# Side-chain swaps in a nanobody against a HepT-like protein

The target was a bacterial HepT-like domain-containing protein.

Target sequence: MSPDRKKKTTYLALNAFFEQEKELIARNLEGLRDLLKKNHALLSGHELRAEALYIHDFYNSAENIFKTIAEETGGGIPRGDAWHKNLLLEMHSAVSGERKKILSDETFLALDEILRFRHLVRNSYGIFLDKRKTRAVSRMVLRTVKPFLSEIKNYILIFAATGK

Starting nanobody, numbered sequentially along the chain: EVQLVESGGGLVQPGGSLRLSCAASGGTFGFYIMGWFRQAPGKEREFVAAIDLSDGSKAYADSVKGRFTISADNSKNTAYLQMNSLKPEDTAVYYCAKIYYGEVLDWGQGTLVTVSS

Predicted structure:
Amino acid sequence: MSPDRKKKTTYLALNAFFEQEKELIARNLEGLRDLLKKNHALLSGHELRAEALYIHDFYNSAENIFKTIAEETGGGIPRGDAWHKNLLLEMHSAVSGERKKILSDETFLALDEILRFRHLVRNSYGIFLDKRKTRAVSRMVLRTVKPFLSEIKNYILIFAATGK
Amino acid sequence: EVQLVESGGGLVQPGGSLRLSCAASGGTFGFYIMGWFRQAPGKEREFVAAIDLSDGSKAYADSVKGRFTISADNSKNTAYLQMNSLKPEDTAVYYCAKIYYGEVLDWGQGTLVTVSS
Repeated sequence: MSPDRKKKTTYLALNAFFEQEKELIARNLEGLRDLLKKNHALLSGHELRAEALYIHDFYNSAENIFKTIAEETGGGIPRGDAWHKNLLLEMHSAVSGERKKILSDETFLALDEILRFRHLVRNSYGIFLDKRKTRAVSRMVLRTVKPFLSEIKNYILIFAATGK
Repeated sequence: EVQLVESGGGLVQPGGSLRLSCAASGGTFGFYIMGWFRQAPGKEREFVAAIDLSDGSKAYADSVKGRFTISADNSKNTAYLQMNSLKPEDTAVYYCAKIYYGEVLDWGQGTLVTVSS
């Protein structure tokens, strides 16, 4: 396969995967928005855990996009116990000779906070969720999704235009 | 074979605006990417903006985001780059390109933009 056909195949696969995850994110966030209509002081324990799960699943979808970018455009998925954080860091820094920086400072900082929240949810099984902190992270997700998706699409099209 | 002709370059003061045009002739204006690149003296050619003509999606280099807008008019086979809030650092020869999935198929001859007081 020639280098040019390999780049075409990579772009098409990356764009198709991104559009699928974007749709899943949109469906996931419909549920989150519905929960945010309810006063957080009135949430049941079940509803609080559902809110935390929407946040968790948003980051999972973002991370799936990062994994696909890392696999398809170079850099590779980091190894080791801190690979979740290291993958996010790769999206905020240029990978020499392989990939341009993807995430803005603002989007990176928001996703880093959301990732820390996801670790809390996984480690505690949601038993000790703080209603105020959970709601604050939910709002951060909703503020972040549009710039996040825009920055990813921007990168994909730059890759299509430059091959990098 | 498609020929690409840029126009609209010139001398402008900092904070000013210019609109570049890239007219495509001799081919189909459709299912590819139109891009703008620039090259300042002594520097490598760098990406500025792109538009995917198949779905209208757009991308920008960080250095121009929020100031430049790429667009296309299929009826005129023309892509445009609206450049606002111009800075001396934007001084360069601007090239349009027809791009097919990571490969530049055609380059324009370039149009000079000078931003100077």

All structures and binding outcomes here were predicted by computation rather than measured.

## 1. K58T and Y101D

Under the K58T and Y101D variant, predicted binding was about the same, and the starting design remained the current lead. In CDR2, lysine and threonine at 58 both only grazed the target's N154 and L157. In CDR3, Y101 had rested on the target's Y11 and L12. The smaller D101 kept L12 and traded Y11 for packing and a backbone hydrogen bond with target K8. The binder's D55 also came near the target's E19, a like charge, so gains and losses may have cancelled.

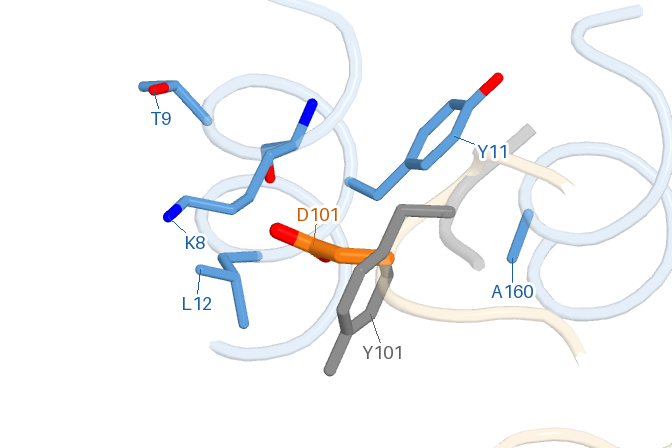
Y101D, with the old side chain in gray, the new one in orange, and target residues including K8, Y11 and L12 in blue. Throughout, dashed lines are the polar contacts of just the one model drawn; only those that persist from model to model count as bonds in the text.

## 2. D52E, Y101D and V104I

Relative to the current lead, D52E with Y101D and V104I was predicted to bind better, and all three swaps were carried forward. In CDR2, D52 had hydrogen-bonded to the target's Y11. Glutamate, one carbon longer, instead formed a salt bridge with target K153, which the binder's D55 gave up while nearing target E19.

In CDR3, D101 lay against the target's K8 and L12, and I104 brushed A161 where valine had made no steady contact. The binder's I99 and E103 gained packing on target A160 and K8, respectively, while its Y60 lost a backbone hydrogen bond to target N154. No single swap could be given the credit.

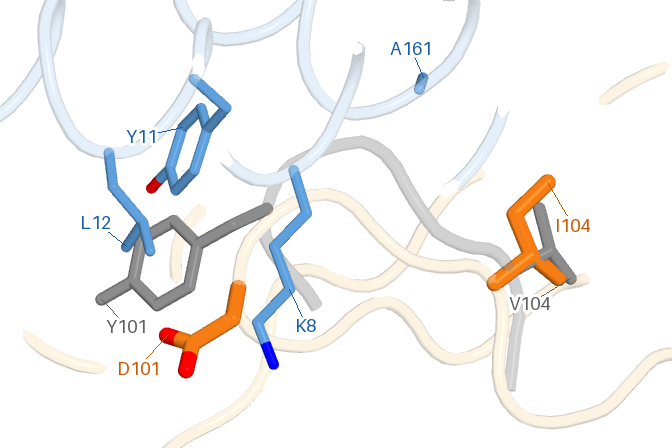
Y101D and V104I near target K8, Y11, L12 and A161, with the old binder laid onto the new pose.

## 3. K58Y and G102V

Following K58Y and G102V, the target was expected to be bound far worse than by the current lead, and both swaps were dropped. The binder's K58 had only skimmed target L157, while its G102 had made a backbone hydrogen bond to target K7. The variant could not be placed reliably on the target. A branched valine might have crowded that close backbone approach, but the tyrosine could also have been responsible.

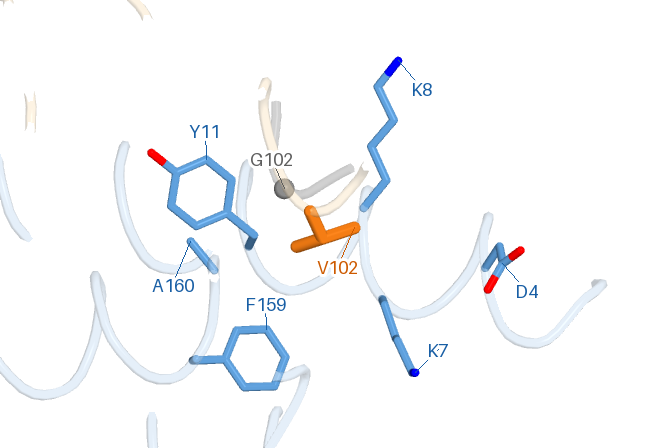
G102V beside target K7, K8, Y11 and A160.

## 4. S57N

With S57N, interaction with the target was predicted to be disfavoured, so serine stayed. Both side chains at this CDR2 position leaned on the target's K153, and the binder's E52 gained packing on target L157. The contacts did not explain the decline, though the larger amide may have been awkward so near the lysine.

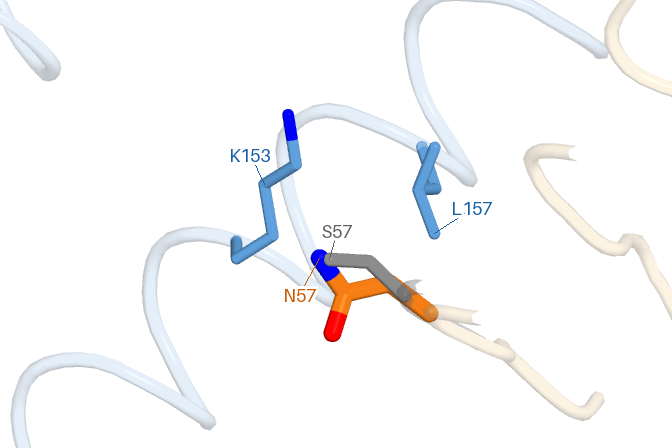
S57N next to target K153 and L157.

## 5. G102A and L105T

Compared with the current lead, G102A with L105T probably bound better, according to the prediction, and the pair was kept. A102 preserved the backbone hydrogen bond to the target's K7 and added packing against K7, Y11 and A160. Next door, the binder's D101 gained a salt bridge with target K8 but left L12, and its E103 stopped packing on K8.

Neither leucine nor threonine at CDR3 position 105 steadily touched the target. The likelier explanation was therefore that alanine's methyl group filled a small space between two target helices, although the swaps were not separated.

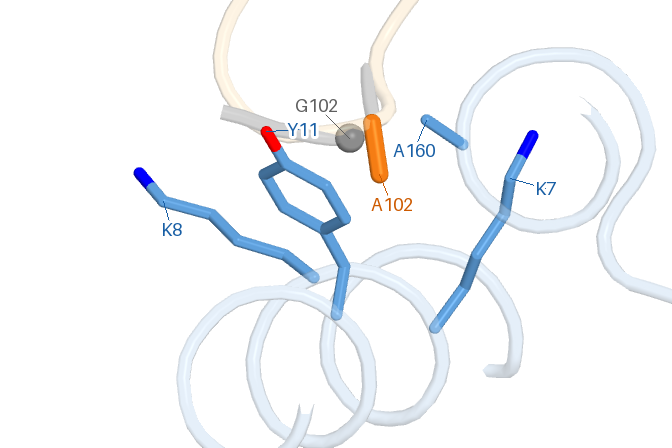
G102A among target K7, K8, Y11 and A160.

## 6. S57G

After S57G, the target was predicted to be bound better, and this variant became the current lead. Serine had packed on the target's K153, whereas glycine only grazed K153 and L157. The gains came at its neighbours: the binder's E52 now packed on K153 as well as pairing with its charge, and D55 recovered its own salt bridge to that lysine. Removing the side chain probably gave the acids room or let the loop bend more easily, which would also fit asparagine's poorer showing.

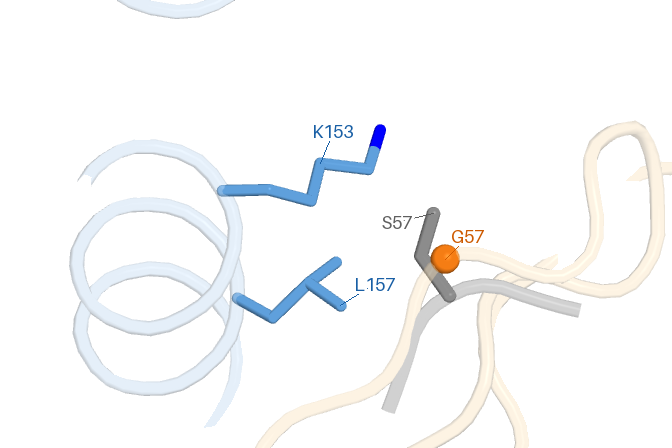
S57G near target K153 and L157.

## 7. D101F and I104G

Under D101F and I104G, predicted interaction was strongly disfavoured, and neither swap was kept. F101 spread across the target's K8, Y11 and L12 but could not replace aspartate's salt bridge with K8. G104 grazed target K8 where isoleucine had grazed A161.

The binder's E52 gained a hydrogen bond to target Y11 but stopped packing on K153. Its I99 also lost target A160, and its A102 lost the backbone bond to target K7. The added aromatic surface apparently did not make up for these losses, though the glycine may have contributed by loosening CDR3.

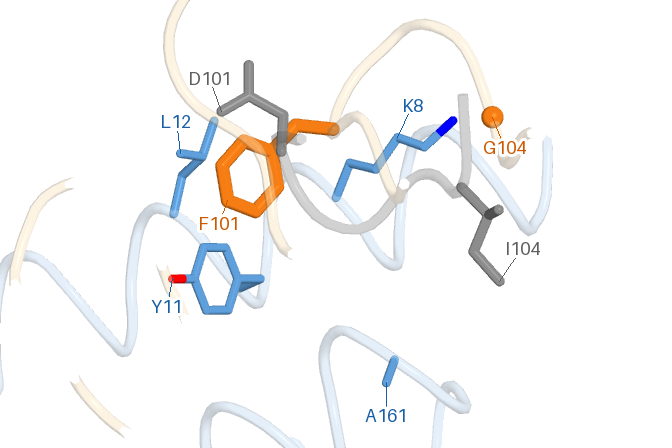
D101F and I104G with target K8, Y11, L12 and A161.

## 8. E52L

Relative to the current lead, E52L was computed to bind far worse and was discarded. Glutamate had both packed on the target's K153 and formed a salt bridge with it. Leucine did neither, settling on target L157 instead, and the binder's I99 lost its packing on target A160. This lone swap suggested that a hydrophobic contact at 52 was a poor substitute for the charge pair.

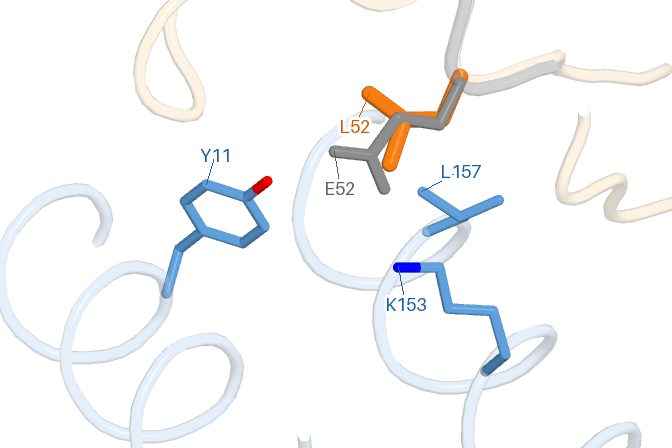
E52L near target Y11, K153 and L157.

## 9. G57S, A102G and E103D

Following G57S, A102G and E103D, the target was expected to be held far less well, and the current lead stood. D103 gained packing and a salt bridge with the target's K8, where glutamate had only brushed A160, and the binder's D101 regained target L12.

The other two swaps undid earlier changes. G102 kept the backbone bond to target K7 but lost alanine's packing. With S57 back against target K153, the binder's E52 stopped packing on that lysine and D55 lost its bridge. These reversals probably outweighed the new charge pair, whose own value remained unknown.

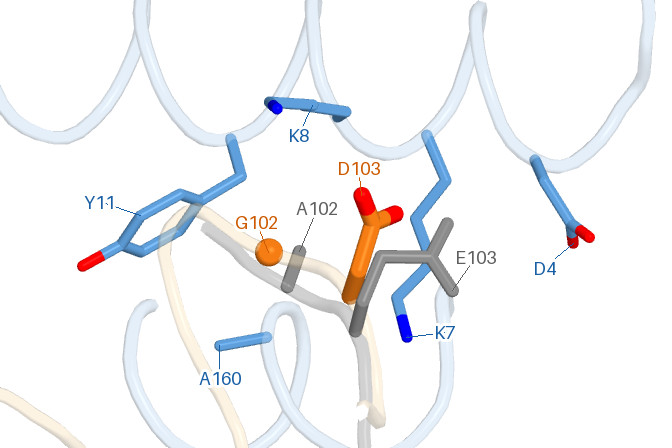
A102G and E103D beside target K7, K8, Y11 and A160.

## 10. E52Q, I99F and E103Q

With E52Q, I99F and E103Q, predicted binding was much weaker, and the swaps were rejected. No dependable pose emerged. Glutamine removed the charge that had paired the binder's E52 with target K153. Phenylalanine put a large ring into CDR3 where I99 had fitted against the target's small A160 and A161. Either seemed a likelier cause than the change at 103, which had made only slight contact.

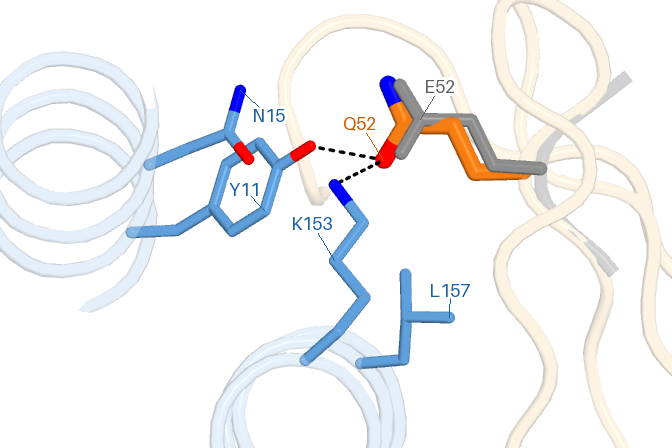
E52Q with target Y11, K153 and L157.

## 11. I33L and G57R

Against the current lead, I33L with G57R was predicted to bind far worse and was set aside. Its position on the target was uncertain. I33, in CDR1, had packed on the target's L157, and leucine kept the hydrophobicity but moved the branch point. Arginine at 57 introduced bulk and positive charge where glycine had sat beside target K153, so crowding or repulsion was plausible.

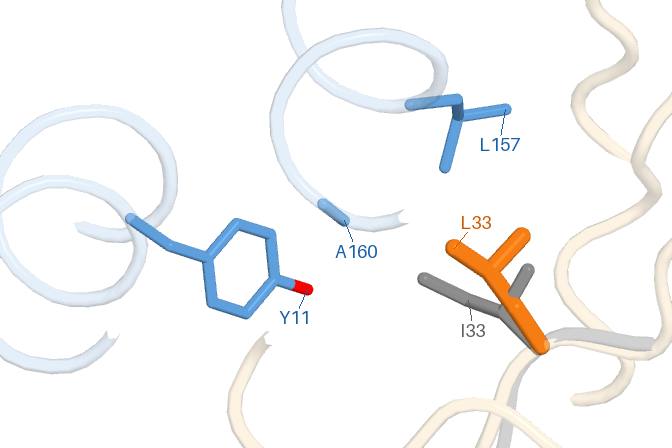
I33L near target Y11, L157 and A160, with the variant laid onto the earlier design's pose.

## 12. E52K, D55G and D101N

After E52K, D55G and D101N, the target was expected to be bound far more weakly, and none was retained. The modelling found no convincing complex. These swaps removed both acids that had paired with the target's K153 and the one that had paired with its K8, while placing a lysine at 52. Lost charge complementarity was the natural reading, though the blame could not be divided.

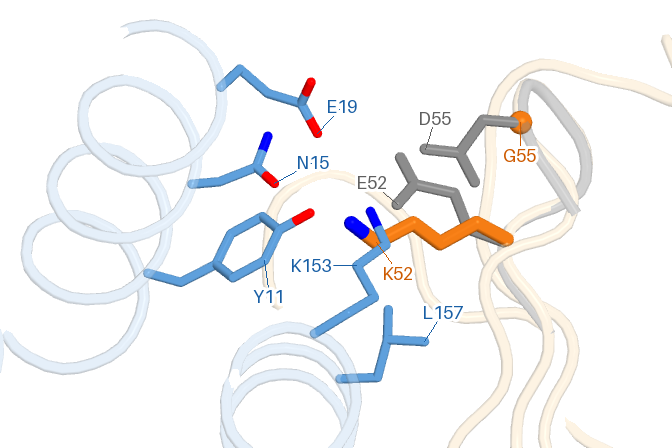
E52K and D55G near target Y11, E19 and K153, with the variant laid onto the earlier design's pose.

## 13. I33V, G57L and I104T

Under I33V, G57L and I104T, interaction was predicted to be heavily disfavoured, leaving the current lead unchanged. No pose could be trusted. Valine shortened the side chain that had met target L157, and threonine made the light contact with target A161 more polar. Leucine filled the space at 57, so crowding near the target's K153 was one possible cause among three.

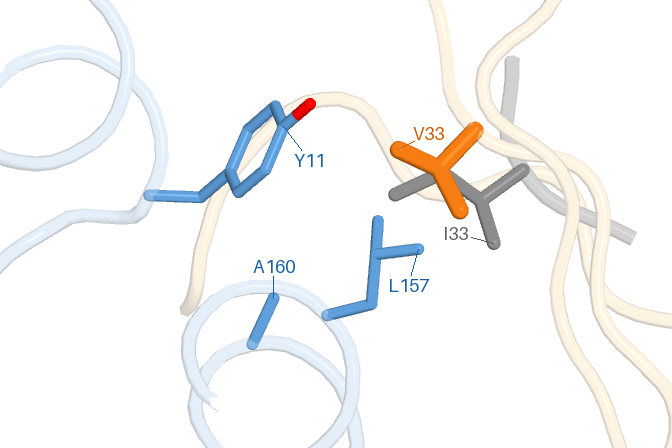
I33V beside target Y11, L157 and A160.

## 14. D101R and E103G

Relative to the current lead, D101R with E103G was modelled as a far poorer binder and was dropped. D101 had packed on the target's K8 and paired with its charge, whereas R101 only skimmed K8, Y11 and L12. Position 103 grazed target A160 both before and after. Turning an attraction to K8 into a likely repulsion seemed the main cost, although losing the second acid may have added to it.

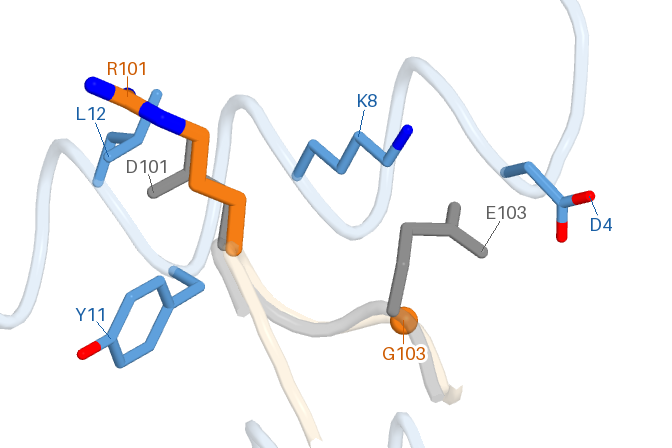
D101R and E103G near target K8, Y11 and L12.

## 15. A102I

Following A102I, the target was predicted to be bound far worse, so alanine stayed. Isoleucine packed on the target's T10 and Y11 but lost the backbone bond to K7 and the packing on K7 and A160. The binder's D101 exchanged its salt bridge with target K8 for hydrogen bonds to the backbone of Y11 and L12. Its I33 gained target Y11, while its I99 lost target A160. The space that had suited a methyl group was apparently too small for isoleucine, forcing CDR3 to shift.

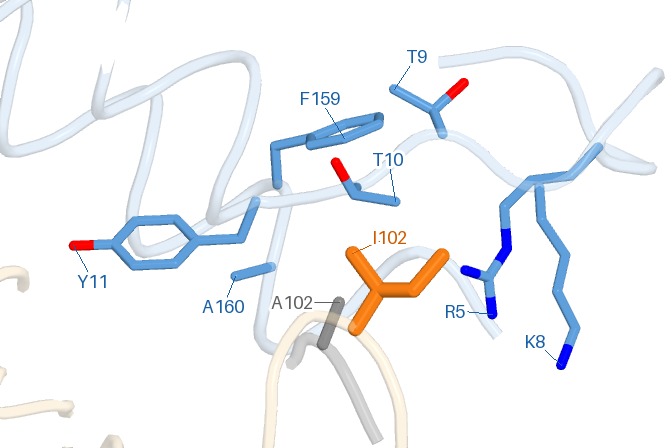
A102I among target K8, T10, Y11 and A160.

## 16. D101R, A102P and E103L

With D101R, A102P and E103L, predicted interaction was sharply disfavoured, and the swaps were not adopted. No reliable binding arrangement was found. Arginine and leucine stripped two acids from CDR3, including the partner of the target's K8. Proline restricts the backbone and has no amide hydrogen, so it may also have disrupted the hydrogen bond between the binder's A102 and target K7.

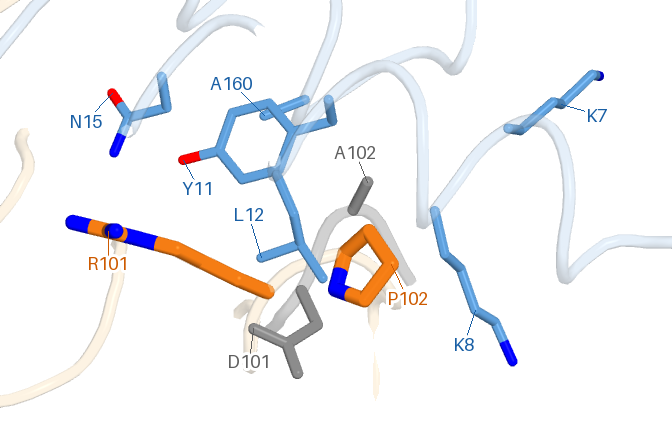
A102P and D101R with target K7, K8, Y11 and L12.

## 17. I33L and D55N

Compared with the current lead, I33L with D55N was expected to bind worse and was not kept. L33 packed on the target's L157 as isoleucine had. Neutral N55 escaped the like-charge encounter with target E19 but gave up the salt bridge with K153. The binder's E52 then lay near E19 and stopped packing on K153, and its I99 lost target A160.

The bridge was perhaps worth more than the relief from repulsion, though leucine's share was unknown. Because L33 allowed a pose here, G57R became the stronger suspect in variant 11.

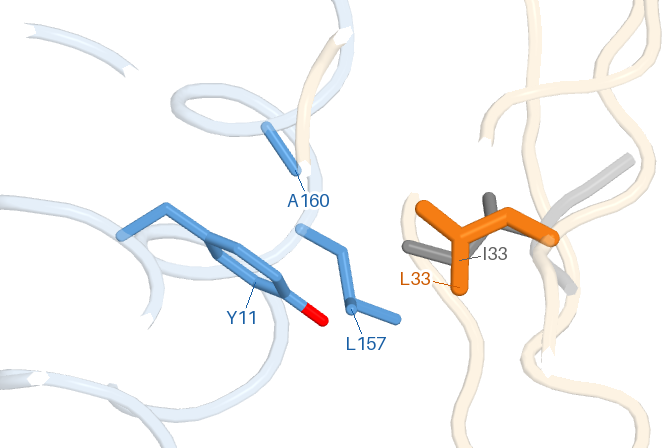
I33L next to target Y11, L157 and A160.

## What this target wants from a binder

The best design overall was variant 6, carrying D52E, S57G, Y101D, G102A, V104I and L105T. It had a confidently modelled interface and was predicted to bind far better than the starting nanobody.

Final sequence: EVQLVESGGGLVQPGGSLRLSCAASGGTFGFYIMGWFRQAPGKEREFVAAIELSDGGKAYADSVKGRFTISADNSKNTAYLQMNSLKPEDTAVYYCAKIYDAEITDWGQGTLVTVSS

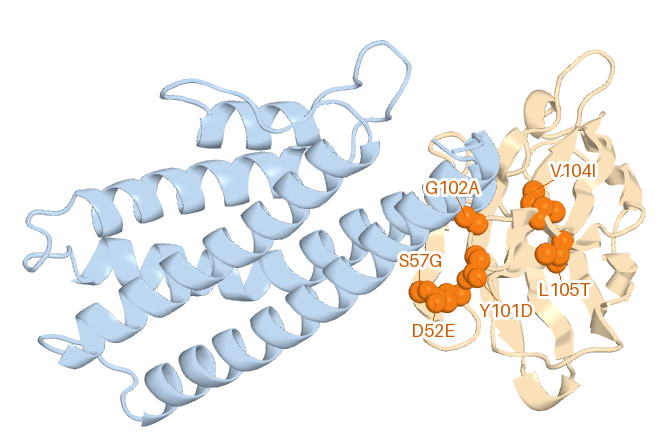
The whole final complex, with the target in pale blue, the binder in pale orange and the side chains that differ from the start as orange spheres.

The predictions favoured acids facing two of the target's helical lysines: binder E52 and D55 at K153, and binder D101 at K8. Small residues suited the positions beside those acids. Glycine was preferred at 57, and alanine at 102, where it packed on the target's K7, Y11 and A160 while keeping a backbone hydrogen bond to K7.

Hydrophobic side chains covered the target's C-terminal helix. The binder's I33 met L157, its A59 met N154, L157 and I158, and its I99 met A160 and A161. From the framework, F37 lay on target A161 and F47 on I158, A161 and T162. Binder Y60 made a backbone hydrogen bond to target N154, and binder D62 paired with K100 in a target loop. A59 and these framework residues were never varied, so their ideal side chains remained untested. Positions 58 and 103 to 105 made little direct contact in the final design.

The predictions argued against bulk at 57 or 102, and against neutralising or reversing the acids at 52, 55 and 101. The single swaps at 52, 57 and 102 gave the firmest evidence, while that for 55 and 101 came from combined swaps.